# Side-chain swaps in a minibinder against SUMO1-B

A phenylalanine sits on a strand of small ubiquitin-related modifier 1-B (SUMO1-B), beside a helix and with several lysines nearby. This patch is the site for a 90-residue minibinder, which meets it with its first and third helices. All structures and outcomes here come from a structure prediction model, and none has been tested in the lab.

Target sequence: MSDQEAKPSSEDLGDKKEGGDYIKLKVIGQDSSEIHFKVKMTTHLKKLKESYCQRQGVPMNSLRFLFEGQRISDHQTPKELGMEEEDVIEVYQEQTGGHSTI

Starting binder: SNMTKREIIDAFEKGYQPVLEKAMRKARKAKKPEEFDALIDVIEESADMHIAAAERILSIEGAEEVKLTAELMKDDAIDDVRRLMAEALQ

Folding the sequences together gives this model.
Amino acid sequence: MSDQEAKPSSEDLGDKKEGGDYIKLKVIGQDSSEIHFKVKMTTHLKKLKESYCQRQGVPMNSLRFLFEGQRISDHQTPKELGMEEEDVIEVYQEQTGGHSTI
Amino acid sequence: SNMTKREIIDAFEKGYQPVLEKAMRKARKAKKPEEFDALIDVIEESADMHIAAAERILSIEGAEEVKLTAELMKDDAIDDVRRLMAEALQ
Repeated sequence: MSDQEAKPSSEDLGDKKEGGDYIKLKVIGQDSSEIHFKVKMTTHLKKLKESYCQRQGVPMNSLRFLFEGQRISDHQTPKELGMEEEDVIEVYQEQTGGHSTI
Repeated sequence: SNMTKREIIDAFEKGYQPVLEKAMRKARKAKKPEEFDALIDVIEESADMHIAAAERILSIEGAEEVKLTAELMKDDAIDDVRRLMAEALQ
């Protein structure tokens, strides 16, 4: 039973842009697990990658993180990549030259 | 079960994010080192309170995702407060 309407904050608000800097990103592993991270549009995604790897108990260099099929570098931000609320980051094991037919 | 866990995570984010946004608004107006230190304390204490609440509902193991997210949000916000402090105290 969670259909209670959201109450707007009634405290001294003259600025309606209060929550615009954060987005939620979904990080999906190969086991279909899903971890959500709330980050600023300016957060270096290294922080997200480190947090995920710490949770998984693996080194940073053992995983690659993809957004829309492209690898995410440590210094990149959601703003630079054009990420939006609820966007998906896919995680794969790091591999070298294993791409074959099919 | 995943719905209940997701609901708790969402409630944490709804409760913690406004604390961070208010702290940032105050940090942009702060001028003295003790004001910035107090804001960092608020950011840390609020995260601890929200994590503890999630642990009571989900268990320590079940709340690990809340803790992970809270620590990322907290660390990033503290970095921002410290940057603003350095700028204000030049």

Each design makes a swap or two in the incumbent, the best binder so far, and is ranked against it.

1. What happens on changing the binder's aspartate 75 to glutamine? The aspartate, on helix 3, only grazes the target's Lys47. The design ranks worse, and the starting binder stays. The model cannot place the variant with confidence, so there are no new contacts to read. A negative charge near that lysine may be useful even without a close pairing.

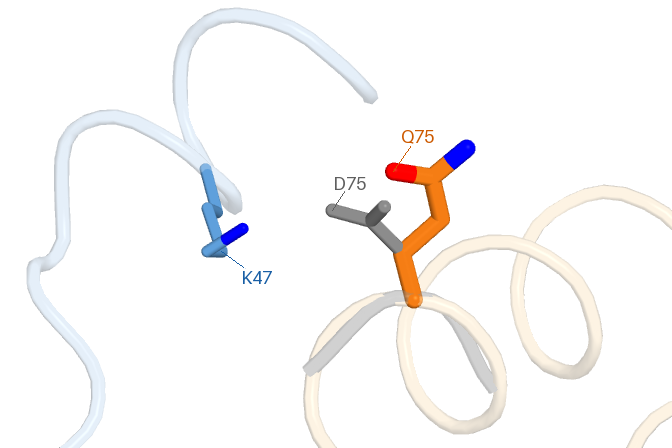
Aspartate 75 to glutamine, laid onto the incumbent's pose, with the old side chain in gray, the new one in orange and the target's Lys47 in blue. In every panel, a dashed line is a polar contact in that particular model; only those that persist from model to model count as bonds in the text.

2. How does the binder fare with arginine 25 to glutamate plus glutamate 64 to asparagine? Arg25, on helix 1, has no consistent partner on the target, while Glu64, on helix 3, brushes the target's Arg55. The result is a poorer predicted binder, and both swaps are dropped. Its position on the target is uncertain, and the sparse original contacts do not explain the decline.

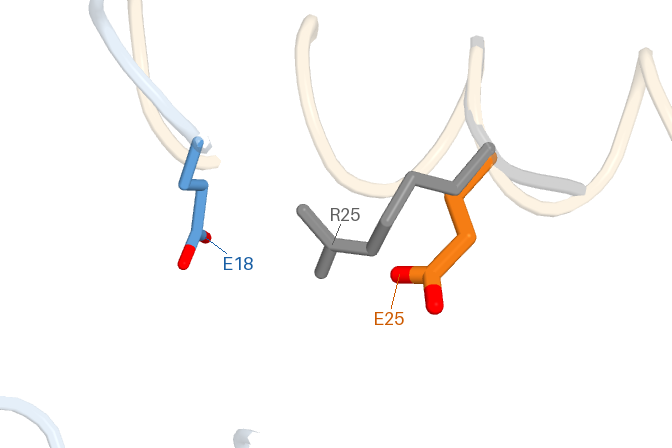
Arginine 25 to glutamate, overlaid on the incumbent's pose, with the target's Glu18.

3. What comes of reversing a charge on helix 1, lysine 14 to aspartate? The lysine makes no lasting contact with the target. This design ranks better and becomes the incumbent. Asp14 forms a salt bridge with the target's Lys38, although the binder's Thr69 loses its hydrogen bond to the backbone of target His36. The likely gain is that Lys38 now has an opposite charge nearby in place of a like one.

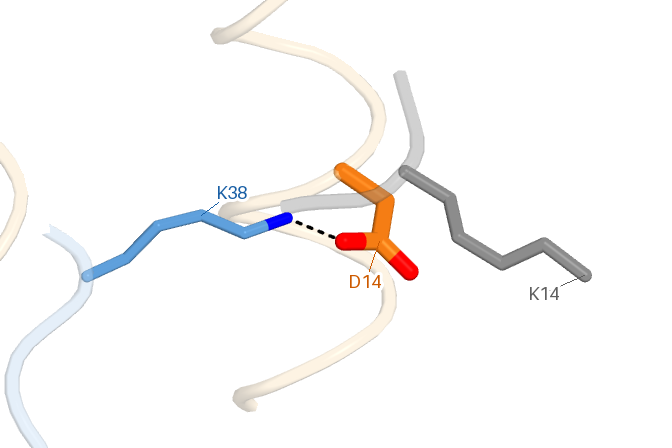
Lysine 14 to aspartate, with the target's Lys38.

4. And next door, what about glutamate 13 to alanine? In the incumbent, Glu13 only skims the target's Lys24, His36 and Lys38. The variant is a far better predicted binder, so Ala13 is carried forward. Its methyl group rests against Lys38. Elsewhere, binder Arg6 gains a hydrogen bond to the backbone of target Glu34, binder Asp10 gains one to His36, and binder Glu21 settles against target Gly19. A long, charged side chain with no firm partner probably gets in the way here, and a small one lets the helix seat more snugly.

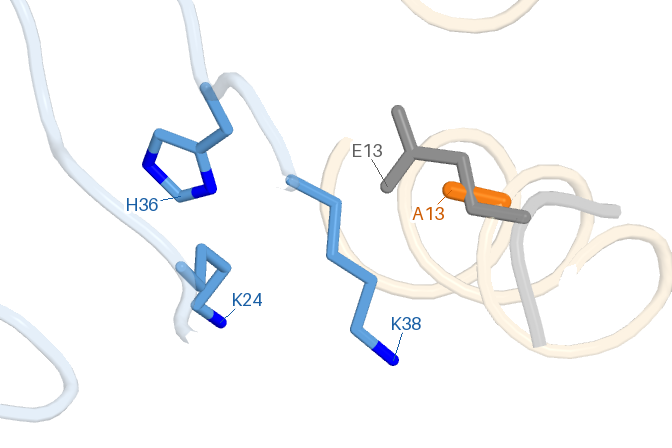
Glutamate 13 to alanine, with the target's Lys24, His36 and Lys38.

5. Where does the design land with glutamate 21 to valine and threonine 69 to asparagine? Glu21, on helix 1, lies against the target's Gly19 and hydrogen-bonds to the backbone of Gly20. Thr69, on helix 3, is again bonded to the backbone of target His36 in the incumbent. The pair ranks better, and both swaps are kept. Val21 leans on the target's Tyr22, while Asn69 touches its Phe37 and hydrogen-bonds to the backbone of Lys38. Binder Leu68 loses touch with target Ile35. Either a nonpolar contact with the tyrosine ring or an amide suited to the strand's backbone could account for the gain, but their effects cannot be separated.

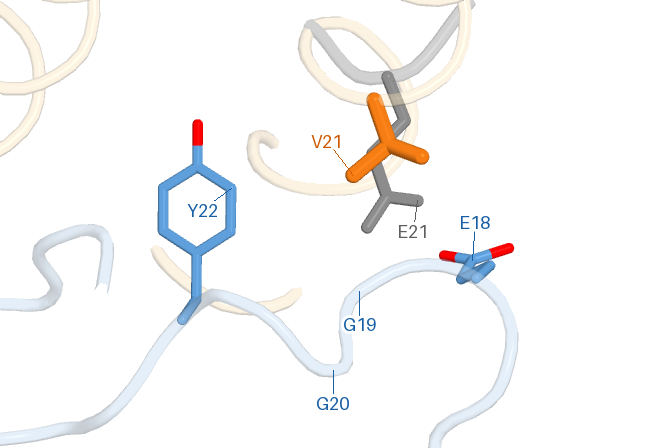
Glutamate 21 to valine, with the target's Glu18, Gly19, Gly20 and Tyr22.

6. What does glutamine 17 to histidine do? From helix 1, the glutamine lies against the target's Tyr22 and hydrogen-bonds to its Lys38. This design ranks far worse and is set aside. His17 still meets Tyr22, but the bond to Lys38 is gone, and the binder's Val21 comes away from the tyrosine. A rigid ring apparently cannot match the reach of glutamine's flexible amide.

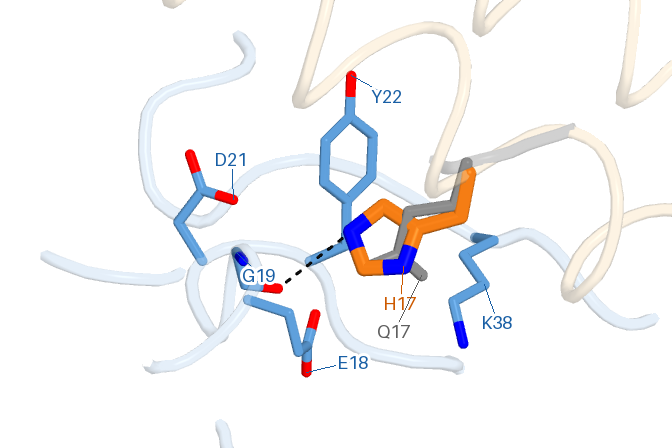
Glutamine 17 to histidine, with the target's Glu18, Gly19, Asp21, Tyr22 and Lys38.

7. How does serine 59 to glycine play out? The serine sits in a binder loop and has no regular contact with the target. The ranking is essentially unchanged, and the incumbent stays. Gly59 finds no partner either, which suggests that extra flexibility in this loop matters little to the interface.

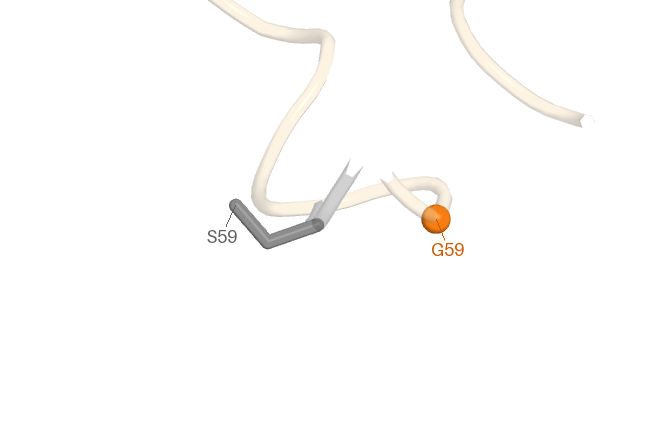
Serine 59 to glycine, with no target residue near enough to draw.

8. What follows from aspartate 10 to glutamate together with asparagine 69 to methionine? Asp10, on helix 1, forms a salt bridge with the target's Lys24 and both touches and hydrogen-bonds to its His36. Asn69 meets target Phe37 and bonds to the backbone of Lys38. The outcome is a far poorer predicted binder, and neither swap is kept. Glu10 preserves the salt bridge and the hydrogen bond. Met69 lies against His36 and Phe37 but makes no backbone bond, and binder Arg6 loses its hydrogen bond to His36. Leaving the strand's backbone without a polar partner is a plausible cause, though the longer acid at position 10 may contribute.

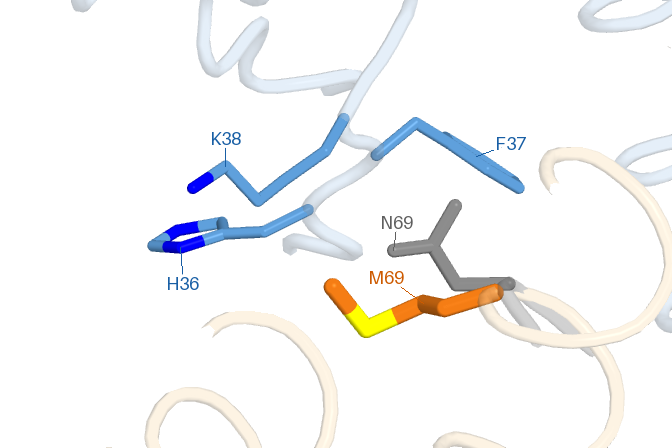
Asparagine 69 to methionine, with the target's His36, Phe37 and Lys38.

9. What about an isomer, leucine 72 to isoleucine? From helix 3, the leucine nestles between Phe37 and Val39 on the target's strand and Lys47 and Leu48 on its helix. The design ranks far worse, so leucine stays. Ile72 keeps Phe37 and Lys47 and picks up target Ser51, but it no longer reaches Val39 or Leu48. Binder Arg6 also loses its hydrogen bond to target His36. Isoleucine branches closer to the backbone, which probably stops it from filling the depth of this groove.

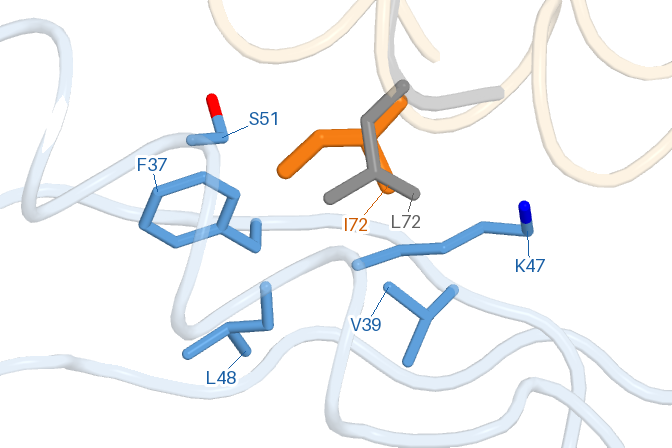
Leucine 72 to isoleucine, with the target's Phe37, Val39, Lys47, Leu48 and Ser51.

10. How do glutamate 65 to asparagine and leucine 72 to phenylalanine fare together? Glu65, on helix 3, rests on the target's Ile35 and hydrogen-bonds to the backbone of His36, while Leu72 fills the groove just described. This design ranks about level with the incumbent, which is retained. Both new residues reproduce the contacts of the old ones. Binder Arg6 trades its hydrogen bonds for a salt bridge with target Glu34, and binder Val21 leaves target Tyr22. Unless the swaps offset each other, the groove seems to accept a larger nonpolar group that reaches Val39 and Leu48, and position 65 can do without its charge.

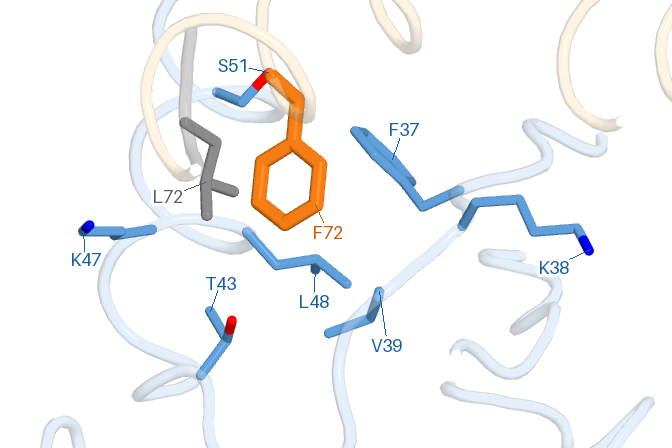
Leucine 72 to phenylalanine, with the target's Phe37, Lys38, Val39, Thr43, Lys47, Leu48 and Ser51.

11. What is the effect of glutamate 64 to lysine? The glutamate makes only glancing contact with the target's Arg55. Predicted binding is much the same, and the swap is not adopted. Lys64 brushes Arg55 just as lightly, though binder Val21 loses its contact with target Tyr22. Position 64 is probably too peripheral for its charge to count. That hints at the Arg25 swap as the trouble in design 2, without proving it.

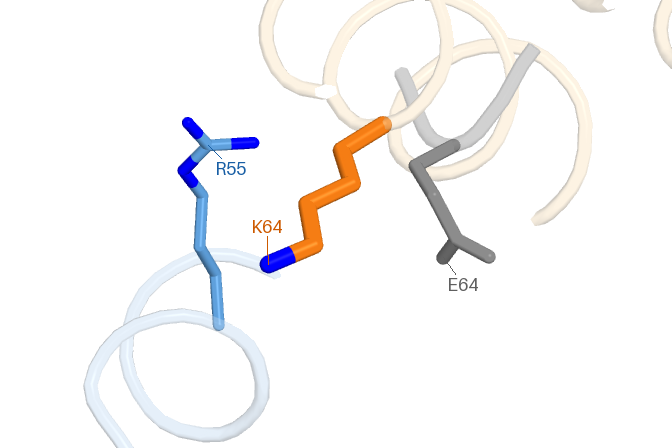
Glutamate 64 to lysine, with the target's Arg55.

12. And the same reversal one residue along, glutamate 65 to lysine? Glu65 touches the target's Ile35 and bonds to the backbone of His36. This one ranks worse, and the glutamate stays. Lys65 bonds to the backbone of target Glu34 instead and lies against Arg55, bringing positive charges together. The hydrogen bond from binder Arg6 to His36 also disappears. Since neutral asparagine appears to be tolerated here, repulsion and the shifted contacts are likelier causes than the missing acid.

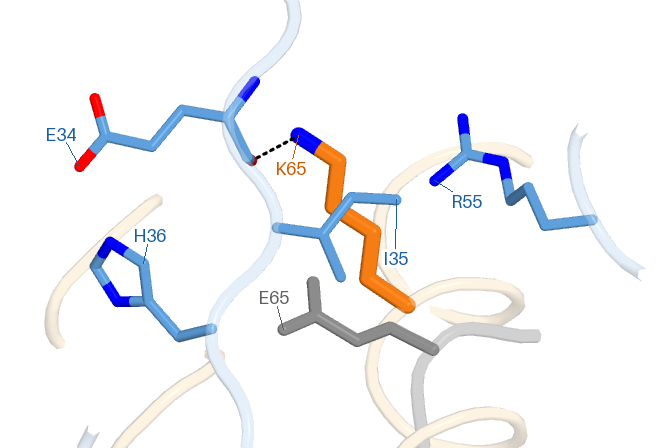
Glutamate 65 to lysine, with the target's Glu34, Ile35, His36 and Arg55.

13. What happens with arginine 6 to histidine and aspartate 76 to proline? Arg6, on helix 1, lies against the target's His36 and hydrogen-bonds to it and to the backbone of Glu34. Asp76, on helix 3, forms a salt bridge with target Lys40, bonds to Thr43 and touches Lys47. The design is a far poorer predicted binder and is discarded. No reliable placement on the target emerges. Proline tends to disrupt helices and cannot replace aspartate's polar contacts, while histidine lacks arginine's reach, so either swap or both could be responsible.

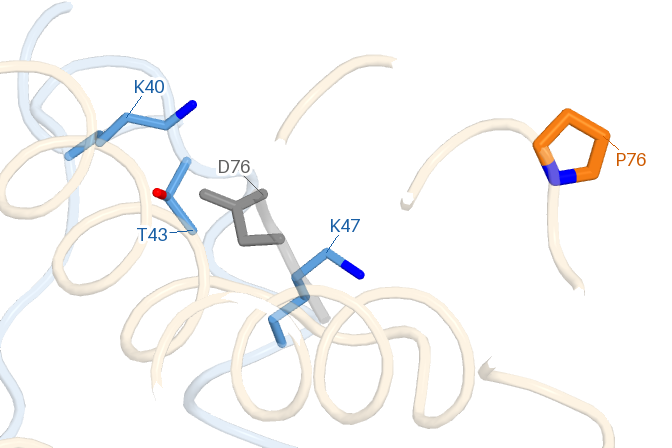
Aspartate 76 to proline, superimposed on the incumbent's pose, with the target's Lys40, Thr43 and Lys47.

14. How does aspartate 80 to valine compare? This helix 3 aspartate forms a salt bridge with the target's Lys40. The variant ranks far worse, leaving the incumbent in place. Val80 touches Lys40 but cannot pair with its charge. Other contacts shift as well: binder Asp76 gains a bond to the backbone of Lys40 and leaves target Lys47, while target Tyr22 loses binder Val21 and bonds to the backbone of binder Met73. The new contacts apparently do not make up for the salt bridge.

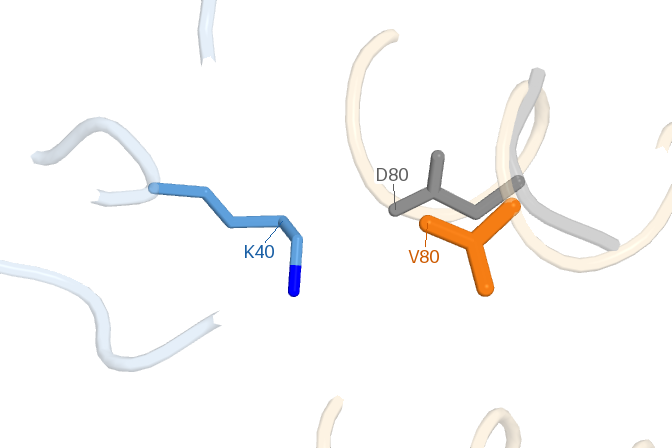
Aspartate 80 to valine, with the incumbent laid onto the new pose and the target's Lys40 drawn.

15. What does shortening an acid, glutamate 61 to aspartate, bring? Glu61, early in helix 3, just reaches the target's Arg55. The two designs rank about equally, and the incumbent carries on. Asp61 makes the same faint contact, so side-chain length seems unimportant at this edge of the interface.

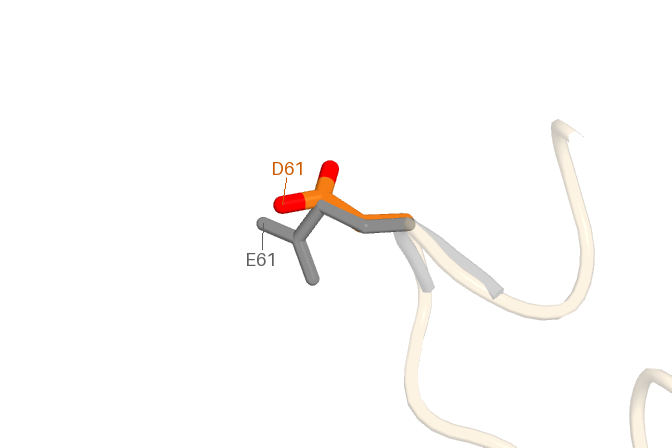
Glutamate 61 to aspartate, with no target residue within drawing range.

16. What comes of leucine 72 to glutamine? The leucine sits among the target's Phe37, Val39, Lys47 and Leu48. The swap gives a far poorer predicted binder and is rejected. The model settles on no dependable arrangement of the complex. Burying a polar amide in a largely nonpolar groove is probably costly, which fits the earlier signs that this position needs both hydrophobicity and reach.

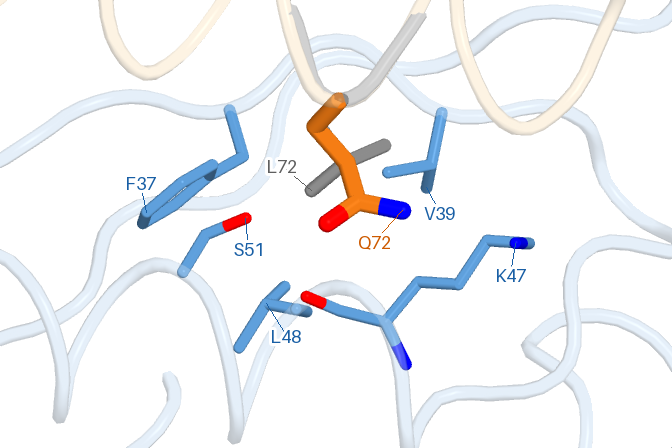
Leucine 72 to glutamine, laid onto the incumbent's pose, with the target's Phe37, Val39, Lys47, Leu48 and Ser51.

The best of the series is design 5, which ranks far better than the start and has a confidently predicted interface. It carries glutamate 13 to alanine, lysine 14 to aspartate, glutamate 21 to valine and threonine 69 to asparagine.

Final binder: SNMTKREIIDAFADGYQPVLVKAMRKARKAKKPEEFDALIDVIEESADMHIAAAERILSIEGAEEVKLNAELMKDDAIDDVRRLMAEALQ

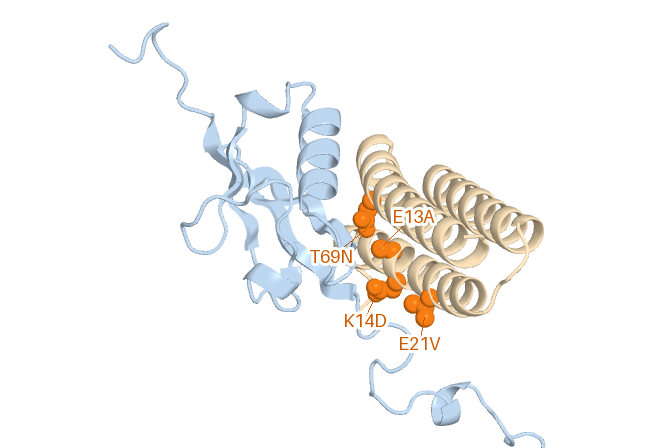
The whole final complex, with the target in pale blue, the binder in pale orange and the side chains that differ from the start as orange spheres.

On helix 3, the predictions favor a nonpolar side chain at position 72 that reaches the target's Val39 and Leu48. Leucine does this and phenylalanine appears acceptable, whereas isoleucine and glutamine fare badly. Along the target's strand, they favor polar groups that bond to the backbone, such as glutamate or asparagine at 65 and asparagine at 69, though both asparagines appear only in paired swaps. Aspartates at 76, 79 and 80 meet the target's Lys40 and Lys47, with the clearest evidence for position 80.

On helix 1, the favored pattern surrounds the target's Lys38 with a small residue at 13, an acid at 14 and glutamine at 17. The binder's Arg6 and Asp10 engage target His36, and its Val21 rests on target Tyr22, a contact that some equally ranked designs lack. Positions 59, 61 and 64 look tolerant of change. The predictions argue against a long acid at 13, histidine at 17, a positive charge at 14 or 65, and removing the negative charge at 75 or 80 beside the target's lysines.